Substitutions in a minibinder against the PC4 C-terminal domain-containing protein

The target is transcriptional coactivator p15 (PC4) C-terminal domain-containing protein.

Target sequence: MAGKEFSYEIVKQVAVLSKSPKGWTKEVNVISWNGGTPKYDIRDWTPDHSKMGKGVTLSVEEAVHLLKALQEENLL

Starting binder sequence: SIENWTELEQLIAAALAIVVAAAVDQGMPLKDARRMGMEIVKKMKPEKRSVGEELVDQTIRRLAKQRGLEAELNQ

Modelled complex:
């Protein structure tokens, strides 16, 4: 069985949303996964970015729809 | 403060940052992208606007810094 190397590159740092008491951050970044086309990503990170936590990848169109849907539901 | 926001509300904040960043990436001048972001923030509940404004300004600052670095590389 051939091992596959997992790689990622943070191409652009967009924002830091919050920081936990342990120093983990929830961030918005543009990430290239395994050399692929960069995508917007929302994810928890360790302070030195050595370990990634839970997250979700969004397209611009998905981000626009999310903003509109939640404003219409009066959640903001 | 943002620590009082639900995870869903924090995702909305992330979406705001993405929309602003995408506009800049598509060629919108930083000043215009900031204004667009602030117009979205004005539609938020009053108690959330100060955090929204900070997020837009943070996003613009990071994009401006990255543009400075990119300009140096391209000469």
């Amino acid at each position: 069985m051939a091992g596959k190397e997992f790689s990622y590159e943070i191409v652009k740092q967009v924002a830091v949303l919050s920081k936990s008491p342990k120093g983990w951050t929830k961030e918005v970044n543009v990430i290239s996964w395994n050399g692929g086309t960069p995508k917007y990503d929302i994810r928890d990170w360790t302070p030195d970015h050595s370990k990634m936590g839970k997250g979700v990848t969004l397209s611009v169109e998905e981000a626009v729809h999310l903003l509109k849907a939640l404003q219409e539901e009066n959640l903001l | 403060s943002i620590e009082n926001w639900t995870e869903l509300e924090q995702l909305i904040a992330a979406a705001l940052a993405i929309v602003v960043a995408a506009a800049v990436d598509q060629g919108m001048p930083l000043k215009d992208a900031r204004r667009m972001g602030m117009e979205i923030v004005k539609k938020m509940k009053p108690e959330k606007r100060s955090v929204g404004e900070e997020l837009v300004d943070q996003t613009i600052r990071r994009l401006a810094k990255q543009r400075g670095l990119e300009a140096e590389l391209n000469q």

All structures and binding outcomes described here are computed predictions, and none comes from an experiment.

Round 1. With W5V, I18T and Q58F, the binder scores far below the starting design. Binder Ile18 on helix 1 originally sits among target Val28, Tyr40, Ile42, Leu58 and Ala63, a hydrophobic pocket that a small, polar threonine probably fills poorly. The variant has no reliable placement, however, and the other substitutions may contribute.

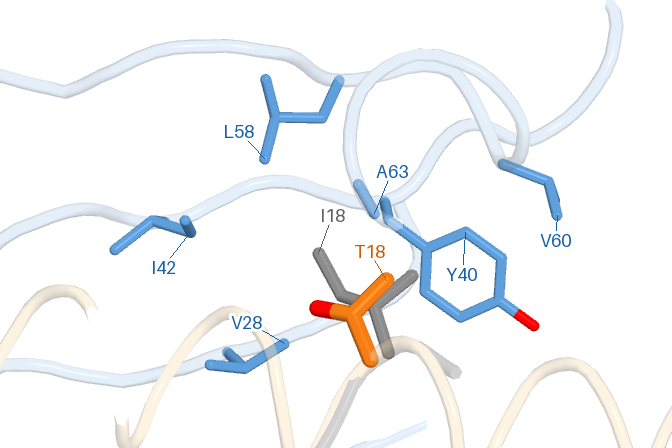
I18T beside target Val28, Tyr40, Ile42 and Leu58, with the old side chain gray, the new one orange and target residues blue. Throughout, dashed lines are the polar contacts of just the one model drawn; the discussion ignores those that don't recur across predictions.

Round 2. The combination of I18W, Q58K and Q66Y is much less likely to bind, by the model, than the starting design, which remains the current lead. Tryptophan may overfill the Ile18 pocket. The two replaced glutamines on helix 3 also contact target Ala15, Val16 and Lys12, and without a dependable complex these effects cannot be separated.

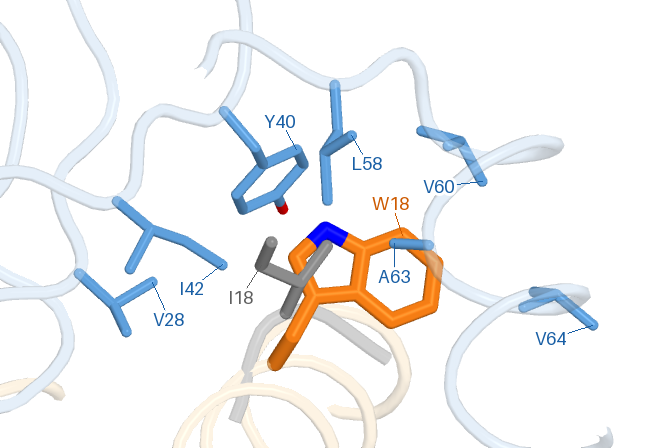
I18W among target Val28, Tyr40, Ile42, Leu58 and Ala63.

Round 3. L16P with R62H scores far below the current lead. Binder Leu16 only grazes target Leu67 beforehand, while Arg62 rests on target Val14; the new contacts are uncertain. Proline lacks the amide hydrogen a helix needs, so it may distort helix 1 between the contacts made by binder Ala15 and Ile18.

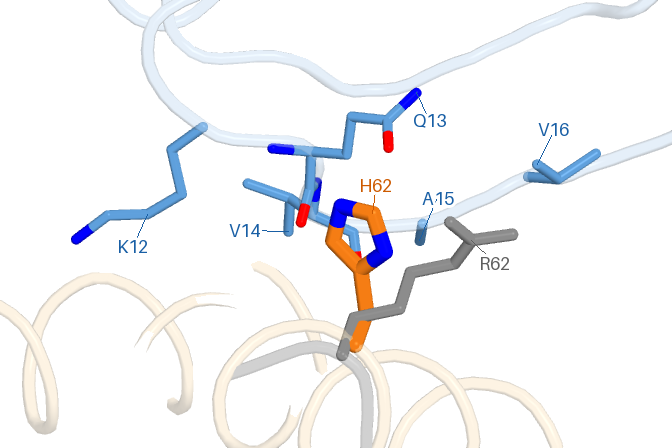
R62H laid onto the earlier design's pose, near target Lys12 through Val16.

Round 4. The single substitution K65E makes the design more likely to bind, by the model, and is carried forward. Neither side chain at this helix 3 position keeps a contact with the target, so the interface does not explain the gain. The charge reversal might help through longer-range electrostatics or the binder's own stability.

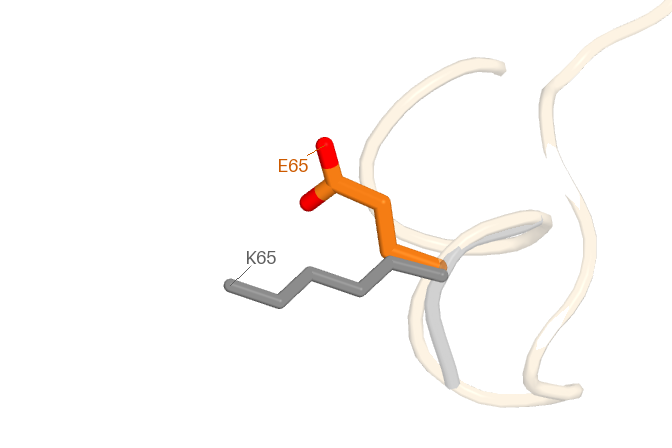
K65E, with no target residue close enough to be drawn.

Round 5. A variant carrying E9D, I18L and A22L scores far below the current lead and cannot be positioned reliably. In the lead, binder Glu9 touches target Leu76, and Ala22 lies against target Tyr40 and Val60. Leucine may crowd the Ala22 site, and at position 18 its different branching may fit less well than that of isoleucine.

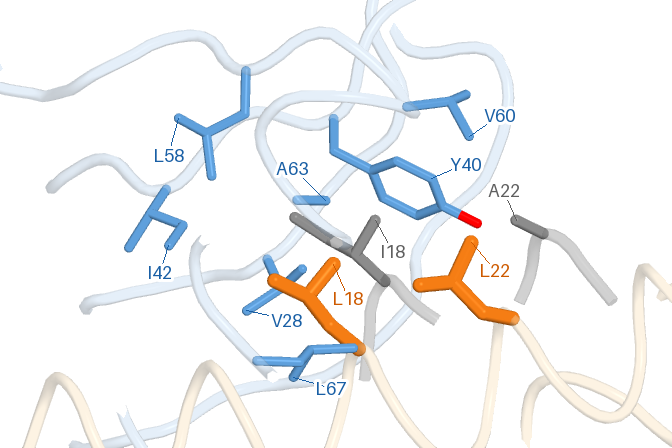
I18L and A22L near target Val28, Tyr40, Ile42 and Val60.

Round 6. I2P with E9D scores far above the current lead and replaces it. Binder Ile2 lay against target Leu17, whereas Pro2 only brushes target Val16, Leu17 and Ser18, and Asp9 gives up target Leu76. Elsewhere, binder Trp5 and Gln10 now meet target Leu17 and binder Leu11 meets target Leu66, while binder Ile12, Val19 and Lys48 lose target Leu70, Ala63 and Leu76, respectively. The gain may reflect this reseating, though neither substitution can be credited alone. The presence of E9D here suggests that the leucines caused the decline in round 5.

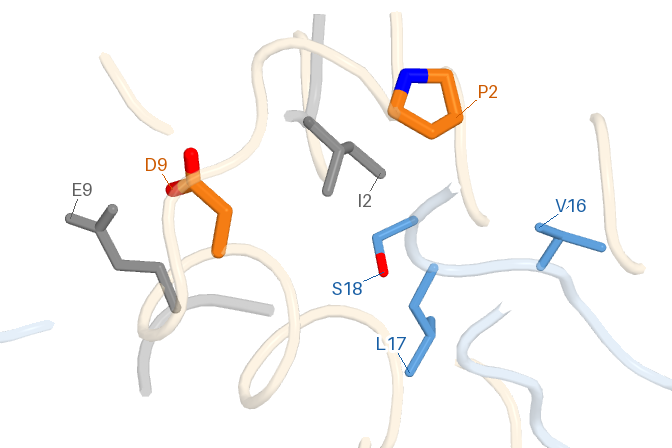
I2P and E9D, with the old binder laid onto the new pose and target Val16, Leu17 and Ser18 drawn.

Round 7. Together, P2R, A17F and K45M make binding much less likely, by the model, and leave the bound arrangement unresolved. In the lead, binder loop residue Lys45 hydrogen-bonds to the backbone of target Asn74, which a methionine side chain cannot reproduce. Binder Pro2 and Ala17 lie just at the target's surface, where larger residues could also interfere.

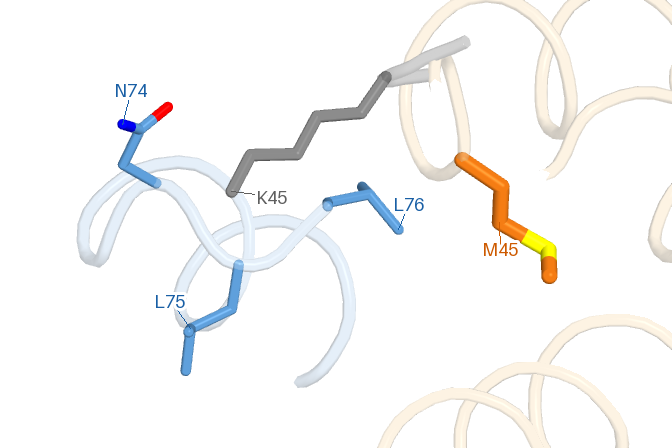
K45M laid onto the earlier design's pose, beside target Asn74, Leu75 and Leu76.

Round 8. On its own, Q58L scores below the current lead. Binder Gln58 lies on target Ala15 and Val16 and hydrogen-bonds to the Val16 backbone, whereas the leucine holds no lasting contact. Binder Gln66 gains a hydrogen bond to target Gln13, apparently without making up the difference. A polar side chain probably suits this accessible strand backbone better.

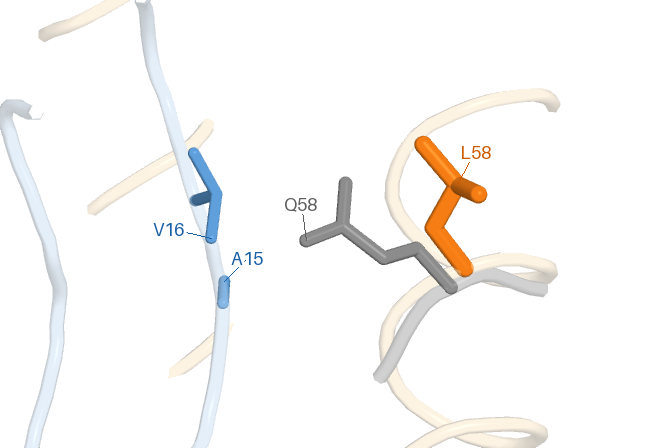
Q58L beside target Ala15 and Val16.

Round 9. P2Y, Q10S and I18L give a design that scores far below the current lead, with no trustworthy complex. Serine may be too short to keep the contact between binder Gln10 and target Leu17, and tyrosine adds bulk nearby. I18L again accompanies a large decline, hinting that its pocket is selective for shape, although it is not tested alone.

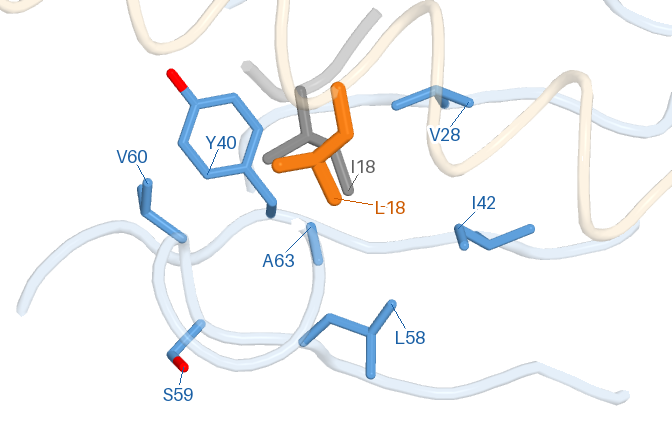
I18L among target Val28, Tyr40, Ile42, Leu58 and Ala63.

Round 10. The design with P2L, L55I and L69E is more likely to bind, by the model, and becomes the current lead. Binder Leu2 settles onto target Val16 and Leu17, and Ile55 onto target Ala15, where their predecessors made only glancing contact. Position 69 stays off the interface. Binder Gln66 gains a hydrogen bond to the target Gln13 backbone, while Arg62 leaves target Val14. Better hydrophobic coverage of this strand is a plausible cause of the joint gain.

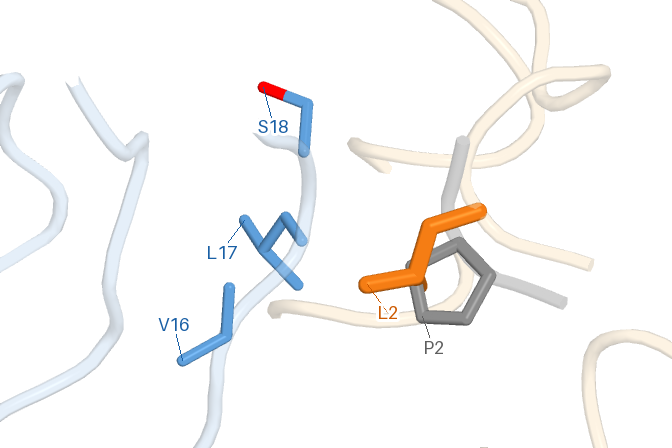
P2L beside target Val16, Leu17 and Ser18.

Round 11. A14L with A15Y scores far below the current lead. Binder Ala14 fits against target Leu17 and Ile42, and binder Ala15 against Ala63, Leu66 and Leu67 of the target helix. The variant's placement is uncertain, but larger side chains at such close contacts would probably push helix 1 away.

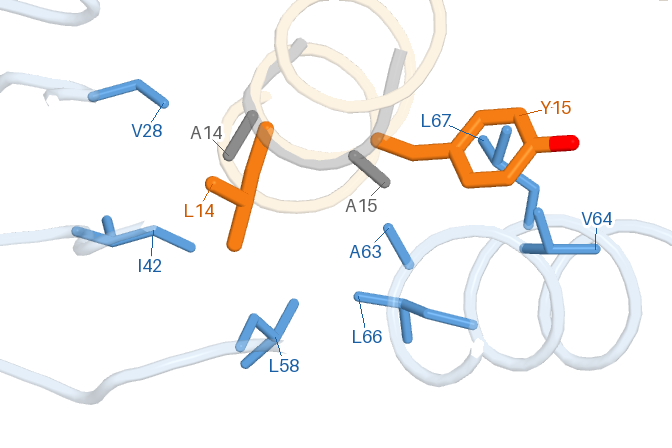
A15Y and A14L laid onto the earlier design's pose, near target Ile42, Ala63, Leu66 and Leu67.

Round 12. Q58S scores about level with the current lead and is not kept. Serine loses the glutamine's contacts with target Ala15 and Val16, and binder Ile55 also leaves target Ala15. Binder Arg62 may compensate, since it now lies along target Gln13 and Val14 and hydrogen-bonds to the Val14 backbone.

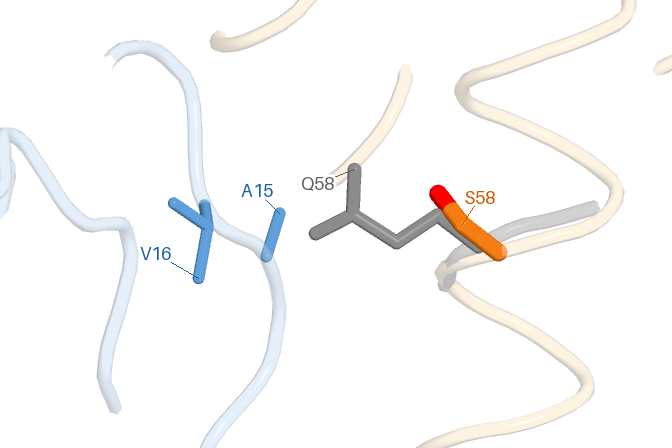
Q58S beside target Ala15 and Val16.

Round 13. With A15K and Q66S, the binder is much less likely to bind, by the model, and no credible complex emerges. Lysine at binder position 15 would press a long, charged side chain against target Ala63, Leu66 and Leu67, a probable mismatch in size and polarity. Serine may also forfeit the hydrogen bond from binder Gln66 to target Gln13.

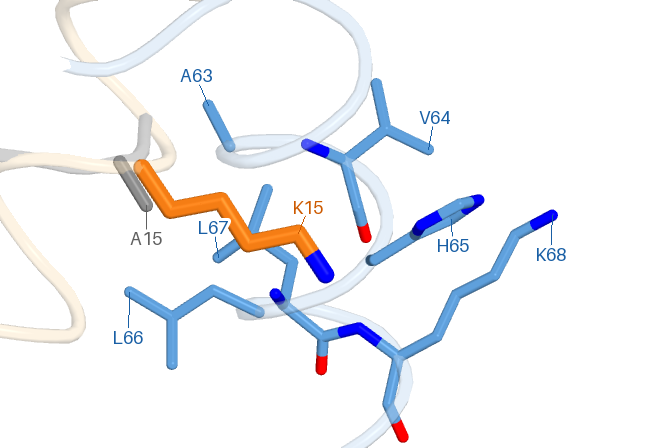
A15K laid onto the earlier design's pose, beside target Ala63 through Lys68.

Round 14. The set A17M, A22L and L63A scores far below the current lead, and its contacts cannot be assigned with confidence. It enlarges two helix 1 alanines, one skimming target Val14 and Ala15 and the other facing target Tyr40 and Val60, so crowding is plausible. Shortening binder Leu63 may also remove its contact with target Lys12.

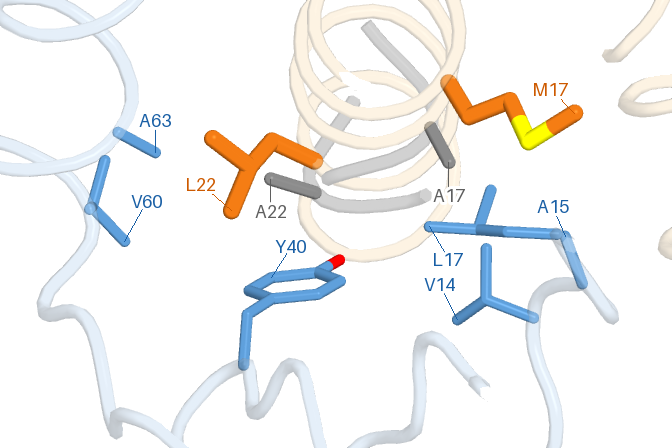
A22L and A17M near target Val14, Ala15, Tyr40 and Val60.

Round 15. L2F, W5Y and A14R together are much less likely to give binding, by the model. All three original binder residues touch target Leu17, and Ala14 also meets target Ile42. No reliable complex shows what replaces these contacts, but a large, charged arginine seems poorly suited to the tight, nonpolar site of Ala14.

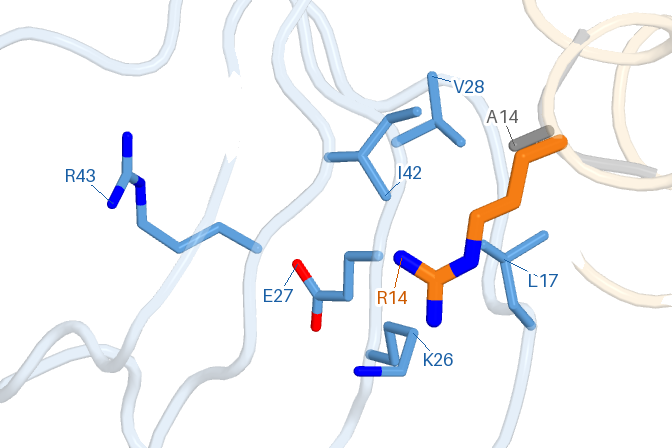
A14R laid onto the earlier design's pose, near target Leu17, Lys26, Val28 and Ile42.

Round 16. Q26N with E70A leaves binding about as likely as before, by the model, and the current lead stands. Neither binder position holds a contact before or after, which fits the neutral result. Target Tyr40 gains a hydrogen bond from binder Asp25 and loses its contact with binder Ala21.

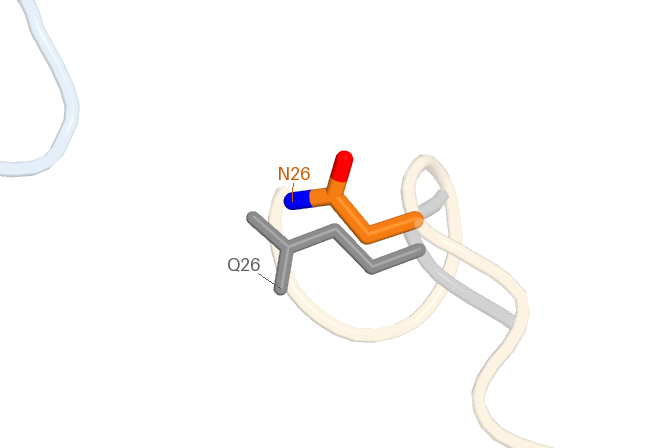
Q26N, with no target residue near enough to be shown.

Round 17. The Q58T variant scores roughly the same as the current lead and is not carried forward. As with serine, positions 58 and 55 of the binder lose their hold on the strand while Arg62 meets target Gln13 and Val14. Small polar residues thus seem better tolerated than leucine, although Q58L was tested in an earlier lead.

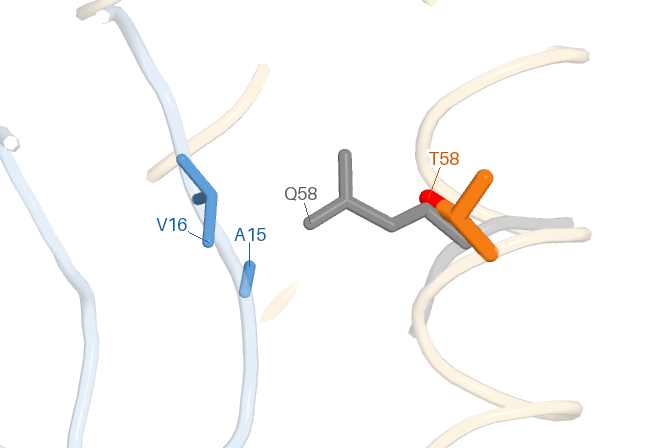
Q58T beside target Ala15 and Val16.

Round 18. W5Y paired with Q66N scores below the current lead. Tyr5 scarcely reaches target Leu17, on which the tryptophan rested, and binder Leu2 and Leu11 lose target Leu17 and Leu66, respectively. Asn66 keeps the hydrogen bond to target Gln13 and leans on target Lys12. Looser packing near the binder's N-terminus is therefore the likelier cause, despite new contacts from binder Gln10, Val19 and Arg62.

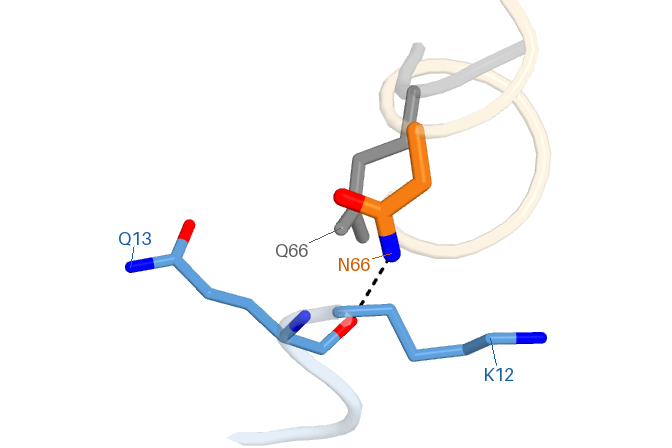
Q66N beside target Lys12 and Gln13.

Round 19. A22I with Q66S is much less likely to bind, by the model, than the current lead. Binder Ile22 keeps the alanine's contacts with target Tyr40 and Val60, but Ser66 loses target Gln13. Binder Ala15 and Ile18 lose target Ala63 and Leu58, respectively, while binder Val19 and Arg62 gain target Leu67 and Val14. Added bulk may shift helix 1, although the lost Gln66 hydrogen bond could also matter.

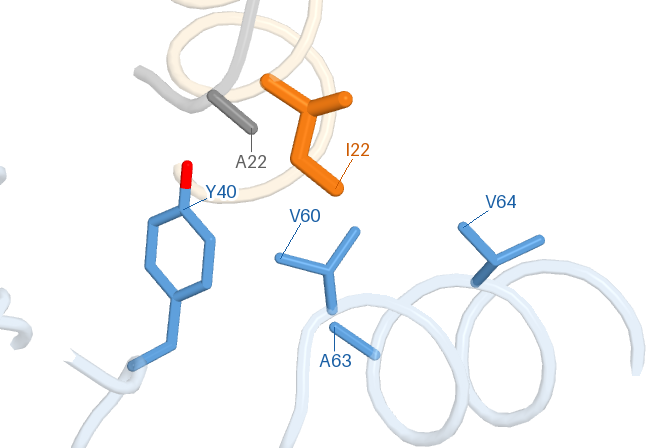
A22I near target Tyr40, Val60, Ala63 and Val64.

The best design overall comes from round 10. It carries I2L, E9D, L55I, K65E and L69E, scores far above the starting design, and has a confidently predicted interface.

Final binder sequence: SLENWTELDQLIAAALAIVVAAAVDQGMPLKDARRMGMEIVKKMKPEKRSVGEEIVDQTIRRLAEQRGEEAELNQ

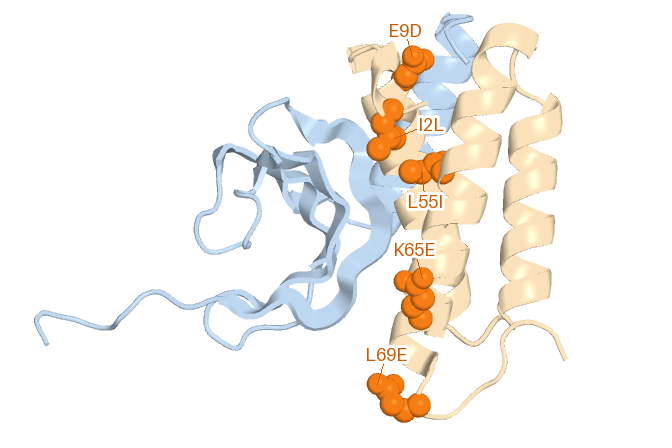
The final complex, with the target pale blue, the binder pale orange and side chains that differ from the start as orange spheres.

Against this target, the predictions favor a closely fitting hydrophobic face on helix 1. Binder Ile18 fills the pocket around target Val28, Tyr40, Ile42 and Leu58, flanked by alanines at binder positions 14, 15 and 22. Every variant that changes one of these four scores far lower, though always alongside other substitutions. Keeping isoleucine at 18, avoiding bulk or charge at those alanines, and keeping proline out of this helix is the best-supported choice.

Along the target strand from Lys12 to Leu17, the predictions favor hydrophobic cover from binder Leu2, Trp5 and Ile55, together with polar side chains facing the backbone. Binder position 58 accepts glutamine, serine or threonine, whereas leucine is disfavored, and all variants that shorten Gln66 score lower in the combinations tried. At the margins, the best design keeps a salt bridge from binder Asp25 to target Lys12 and a hydrogen bond from binder Lys45 to target Asn74, neither tested in isolation. Glutamate is favored over lysine at binder position 65, for reasons the contacts do not reveal.